# Reading a minibinder interface through its mutants

The starting design is a 66-residue minibinder with two helices, set against a death domain-containing protein from Flavobacteriales.

Target: MKKLKLFYVVILASLLSISCESIKTAAFDQYSYQKATEIKVESNHLIENATNPYGNYETEVEELLSDLDKIIEYEKNKPYNDVSLQLWQILSDDERNLLAGFLKRWKEKGQMSEVFVSEAKSQVMEAIDLIIQYEANKNKQSKEQLISLINNY

Starting binder: DDDEGGTPEERAERRRRRDRKLIQRYYDLSENGALLPAAEDSGDPEYLERVRDLVRARRRAARAAM

The binder's first helix lays L22, Y26 and L29 against a largely hydrophobic target surface that includes L87, I90, L98, A127 and L130. Nothing here is measured: the structures are computed, and each outcome reflects a model's score for the interface. Every mutant is made from and compared with the reference, the best design so far.

## L22E

Binder L22 rests against target L87, L130 and Y134. What does glutamate do here?

Prediction: The mutant is inferior by the score, and the model cannot place it with confidence. A charge is probably costly among these hydrophobic neighbors.

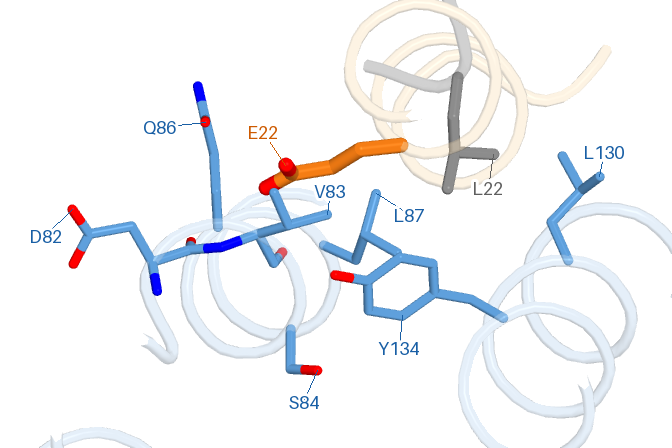
L22E laid onto the earlier pose near target L87, L130 and Y134, with the old side chain gray, the new orange and target residues blue. Dashes in these pictures mark polar contacts in a single prediction; a bond that most other predictions lack is treated as absent in the text.

## R18K

Binder R18 has no lasting contact with the target. Does lysine change anything?

Prediction: It proves far superior and becomes the reference. K18 makes no lasting contact either, so its own contacts cannot explain the gain. Elsewhere, binder E40 gains hydrogen bonds to target S113, while binder R11 loses one to target S148.

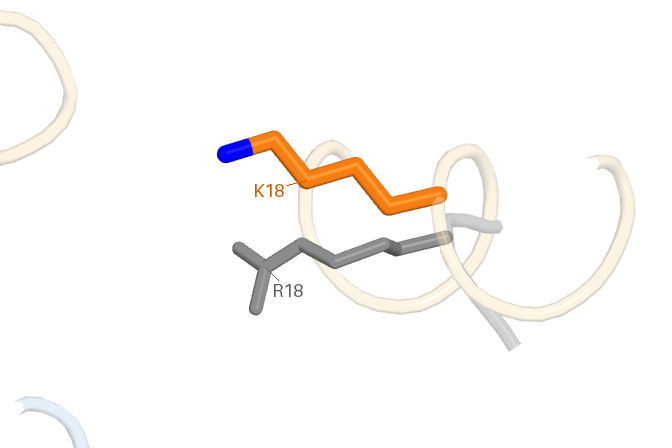
R18K, with no target residue close enough to draw.

## R25S and L36Y

Binder R25 forms a salt bridge with target E126 and touches L130; binder L36 now meets target F116 and E119. How do serine and tyrosine fare?

Prediction: By the score, the pair is inferior. Y36 adds a hydrogen bond to target E119, but S25 loses the bridge and only grazes target L130. Reduced coverage there may be the cost.

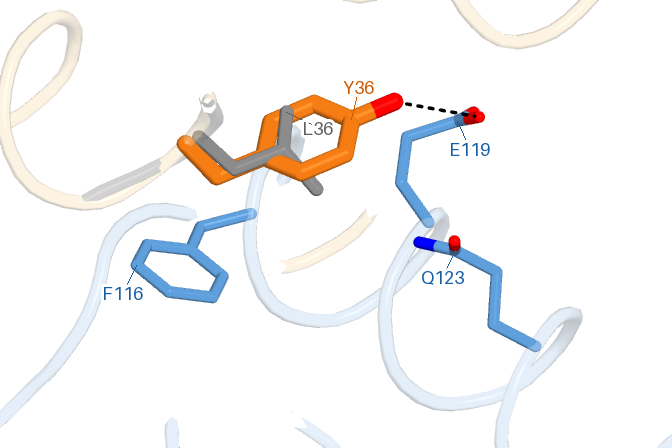
L36Y beside target F116, E119 and Q123.

## R25F and A57V

Binder R25 still meets target E126 and L130, while A57, in the second helix, has no regular partner. What follows from these edits?

Prediction: This mutant is superior, and both edits carry forward. F25 lies against target E126 and L130; V57 stays off the interface. A broad nonpolar ring may more than replace the salt bridge, though neither edit is tested alone.

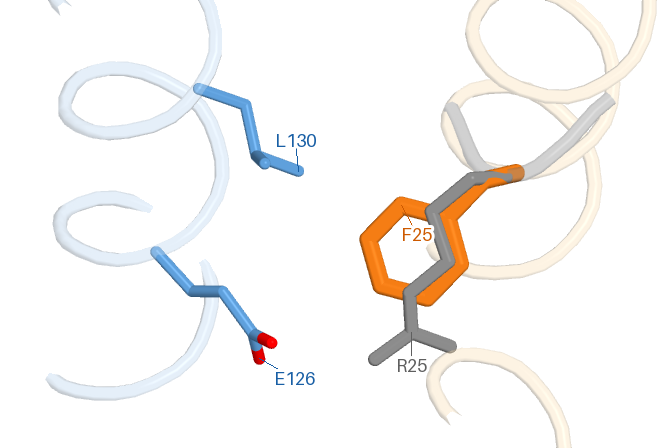
R25F beside target E126 and L130.

## L22F and L36S

Binder L22 contacts target L87, L130 and Y134, and binder L36 contacts target F116 and E119. What if one grows and the other shrinks?

Prediction: The result is far inferior, and the binder repositions. F22 keeps the same partners, while S36 only brushes target N97 and F116. Crowding at 22 or lost packing at 36 could be responsible.

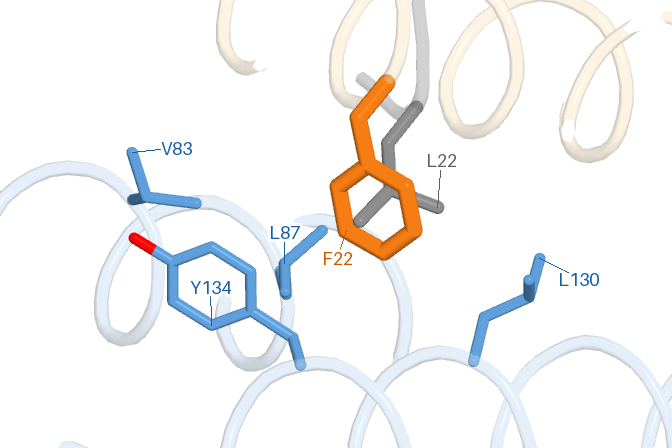
L22F among target V83, L87, L130 and Y134.

## E49K and V55K

In the binder's second helix, E49 touches target V115 and V55 touches target E119. How do two lysines compare?

Prediction: They are far inferior by the score. Neither holds a contact, and the binder settles differently. Even near an acidic residue, a flexible lysine apparently does not guarantee a salt bridge.

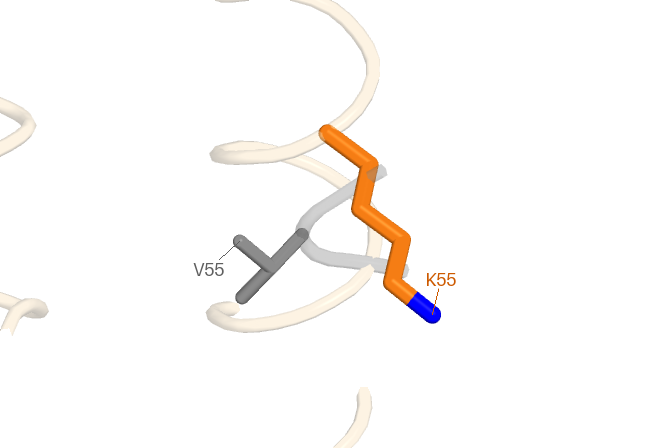
V55K, with the old binder laid onto the new pose and no target residue close enough to draw.

## Y27L

Binder Y27 leans on target I90 and R96. What happens with leucine?

Prediction: The score is about level, so the reference stays. L27 keeps target I90 but loses R96, suggesting that the ring is dispensable.

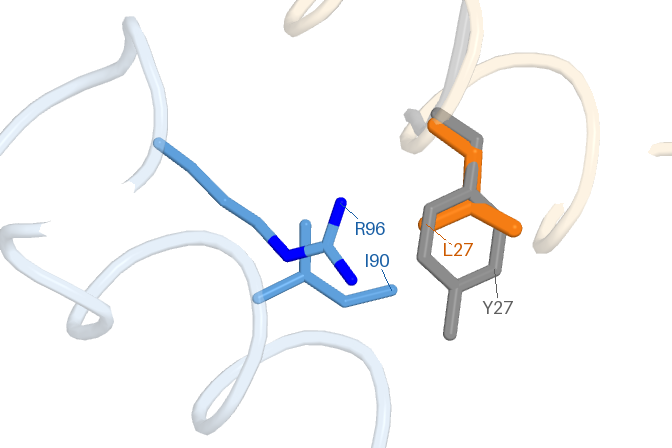
Y27L beside target I90 and R96.

## D19L and Y26W

Binder D19 touches target V83. Binder Y26 sits among target L87, I90, A127, L130 and I131, hydrogen-bonding to the A127 backbone. What do leucine and tryptophan bring?

Prediction: A far inferior design results. L19 additionally reaches target Y134, and W26 keeps the packing partners without the hydrogen bond. Tryptophan may be too bulky for this pocket, although D19L could contribute.

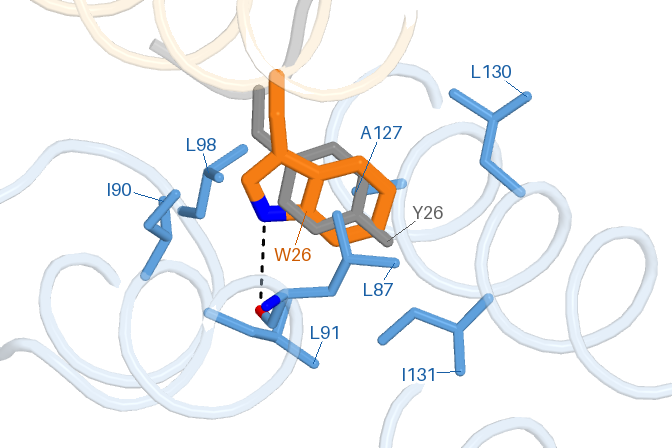
Y26W among target L87, I90, L98, A127, L130 and I131.

## L29T

Binder L29 contacts target L98 and A127, and its backbone hydrogen-bonds to target Q123. How does threonine do?

Prediction: This single edit is far inferior. T29 holds no contact and the binder moves, plausibly because a short side chain bearing a hydroxyl suits this nonpolar patch poorly.

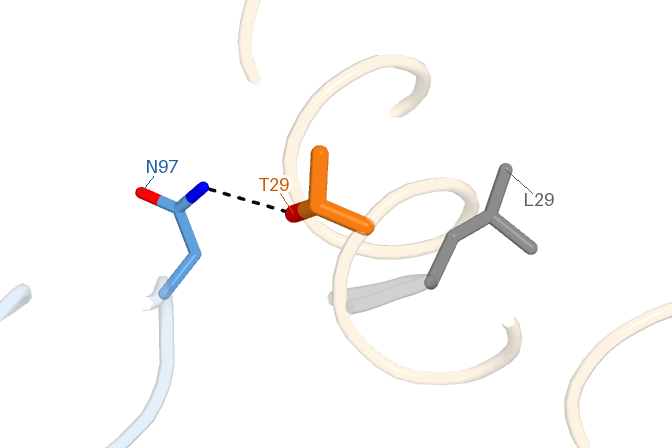
L29T near target N97, with the old binder laid onto the new pose.

## I23Q and L48V

Binder I23 meets target V83 and Q86, and binder L48 meets target V115. What is the effect of glutamine and valine?

Prediction: The score marks them far inferior. Q23 hydrogen-bonds to target Q86 but loses V83. V48 scarcely reaches target V115, which binder E49 and R52 also release. Lost packing at either site may outweigh the new bond.

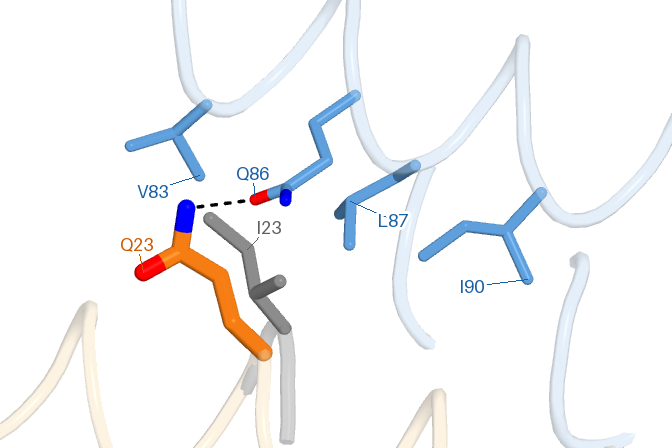
I23Q near target V83, Q86, L87 and I90.

## E40W and R63K

Binder E40 hydrogen-bonds to target S113 and touches F116; binder R63 forms a salt bridge with target E126. Where do these edits lead?

Prediction: The mutant comes out far inferior. K63 retains the bridge, and W40 touches target S113 and F116 without hydrogen bonds. Binder E49 and R52 lose target V115, so the large ring may disturb nearby packing, though its effect is not isolated.

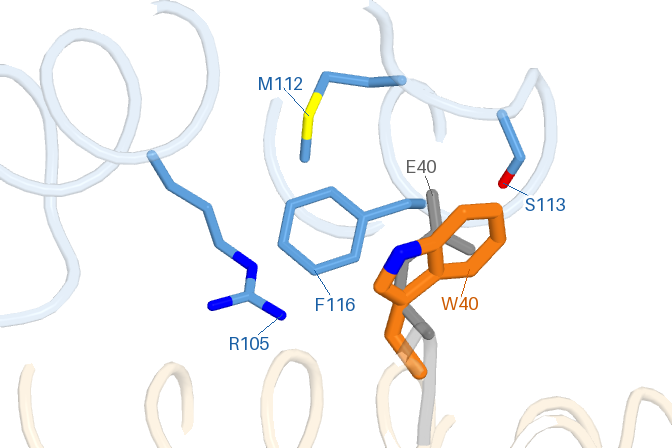
E40W near target R105, M112, S113 and F116.

## Y26F and P37A

Binder Y26 fills its hydrophobic pocket and bonds to the backbone of target A127, while binder P37 touches target R105 and F116. How do phenylalanine and alanine compare?

Prediction: Superior by the score, this becomes the reference. F26 keeps the packing partners, so the hydroxyl appears unnecessary. A37 makes only faint contact, and binder N32 and R59 gain hydrogen bonds to target Q123 and S122, respectively. A fully nonpolar ring may suit the pocket, or removing proline may steady the helix.

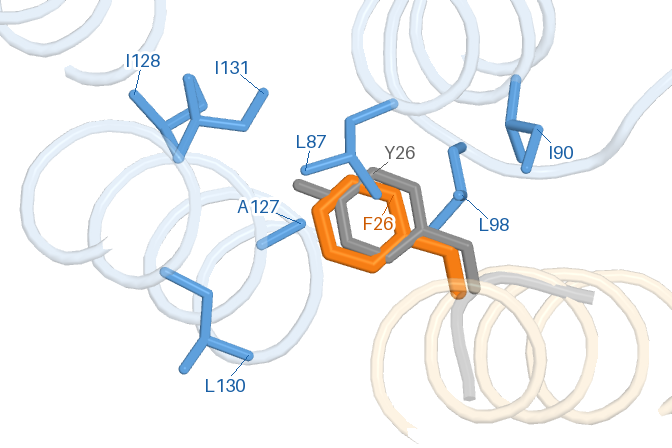
Y26F among target L87, I90, A127, L130 and I131.

## D19S and E40L

Binder D19 touches target V83, and binder E40 engages target S113 and F116. What do serine and leucine change?

Prediction: The score hardly moves, and neither edit is kept. S19 still meets target V83, while L40 lies against target M112 and F116. Nonpolar contact may compensate for the lost hydrogen bonds, so their loss alone is unlikely to explain the E40W mutant.

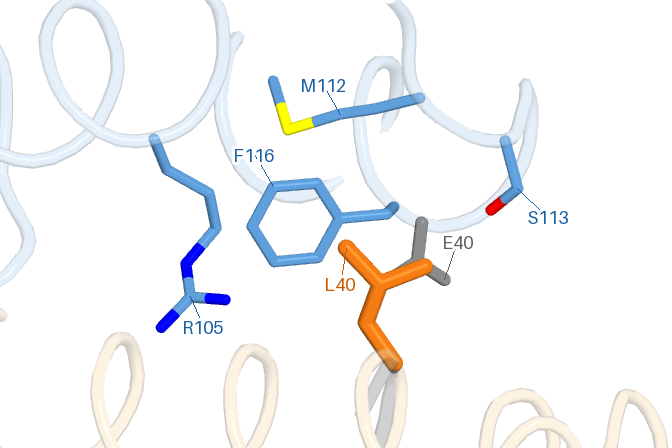
E40L near target R105, M112, S113 and F116.

## R15I and L29V

Binder R15 touches target Q141; binder L29 meets target L98, Q123 and A127. What happens with two branched hydrophobic residues?

Prediction: They are about even with the reference, which stands. I15 loses its contact, and V29 retains target L98 and Q123. Valine resembles threonine in shape, so polarity probably explains more of the L29T result than size, although the surrounding sequences differ.

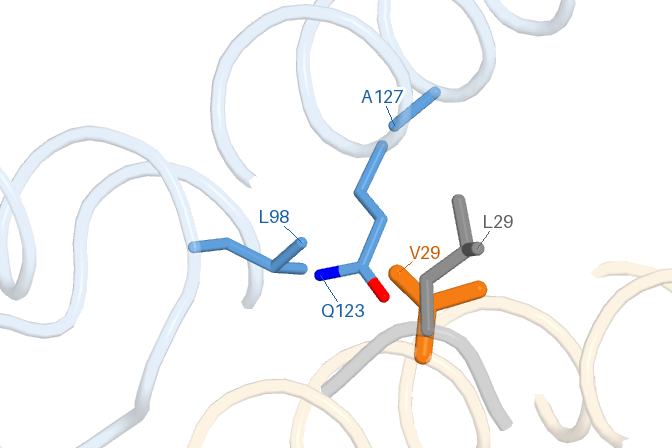
L29V beside target L98, Q123 and A127.

## D19E

Binder D19 contacts target V83. Does a longer acidic side chain matter?

Prediction: It is neither superior nor inferior, and D19 stays. E19 adds a hydrogen bond to target Y134, but this position seems tolerant of different polar residues.

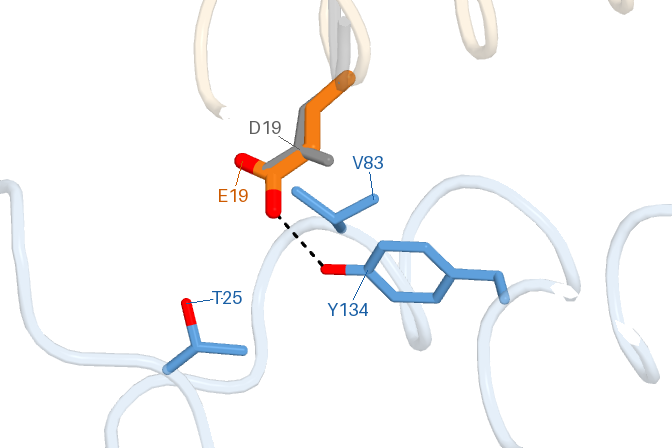
D19E near target V83 and Y134.

## D1P

Binder D1, in the terminal loop, just grazes target K140. What does proline do?

Prediction: The score is essentially unchanged, as is the reference. P1 has no lasting contact, and the loop tip probably contributes little.

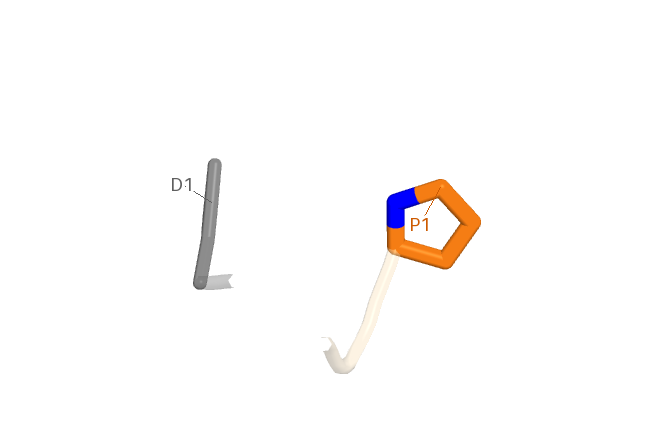
D1P, with the old binder laid onto the new pose and no target residue close enough to draw.

## A37S and D41E

Binder A37 lightly contacts target N97, R105 and F116, and binder D41 forms salt bridges with target R105 and K109. How does this pair fare?

Prediction: It roughly ties and is not adopted. S37 hydrogen-bonds to target R105, and E41 preserves both bridges. Either acid appears to suit this basic patch.

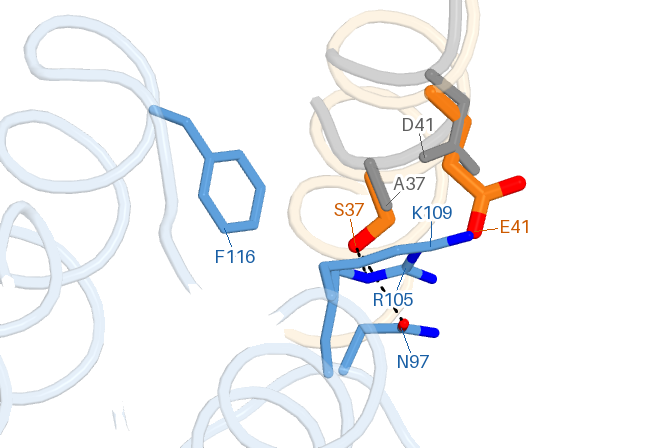
A37S and D41E near target N97, R105, K109 and F116.

## What this target wants

The best design carries R18K, R25F, Y26F, P37A and A57V. It is far superior to the start by the score, with a confidently predicted interface.

Final binder: DDDEGGTPEERAERRRRKDRKLIQFFYDLSENGALLAAAEDSGDPEYLERVRDLVRVRRRAARAAM

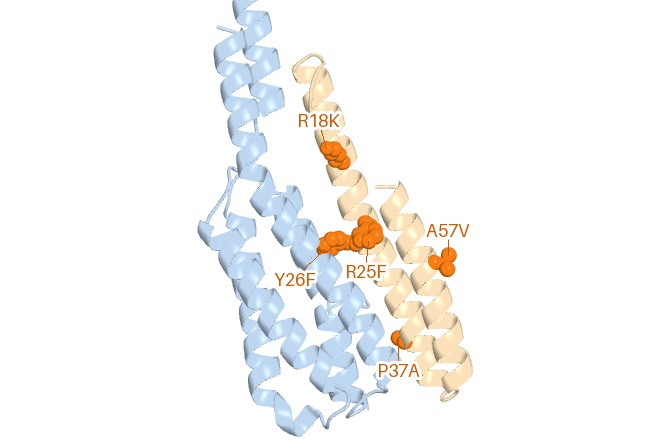
The final complex, with the target pale blue, the binder pale orange and side chains that differ from the start as orange spheres.

The predictions favor a nonpolar face on the binder's first helix: leucine at 22, phenylalanine at 25 and 26, and leucine or valine at 29, covering target L87, I90, L98, A127, L130 and I131. They also support keeping binder I23, L36, L48, E49 and V55, though these are only changed in pairs. Lysine is favored over arginine at binder position 18, for unclear reasons.

Around that core, the modelled interface pairs an acid at binder position 41 with target R105 and K109, and binder R56, R59 and R63 with the acidic patch of target E119 and E126. Binder positions 1, 15, 19 and 27 tolerate some change, and 40 accepts glutamate or leucine.

The predictions argue against glutamate at binder position 22 and threonine at 29 and, less certainly, against phenylalanine at 22, tryptophan at 26 or 40, and serine at 25 or 36. An added hydrogen bond does not reliably improve the computed outcome.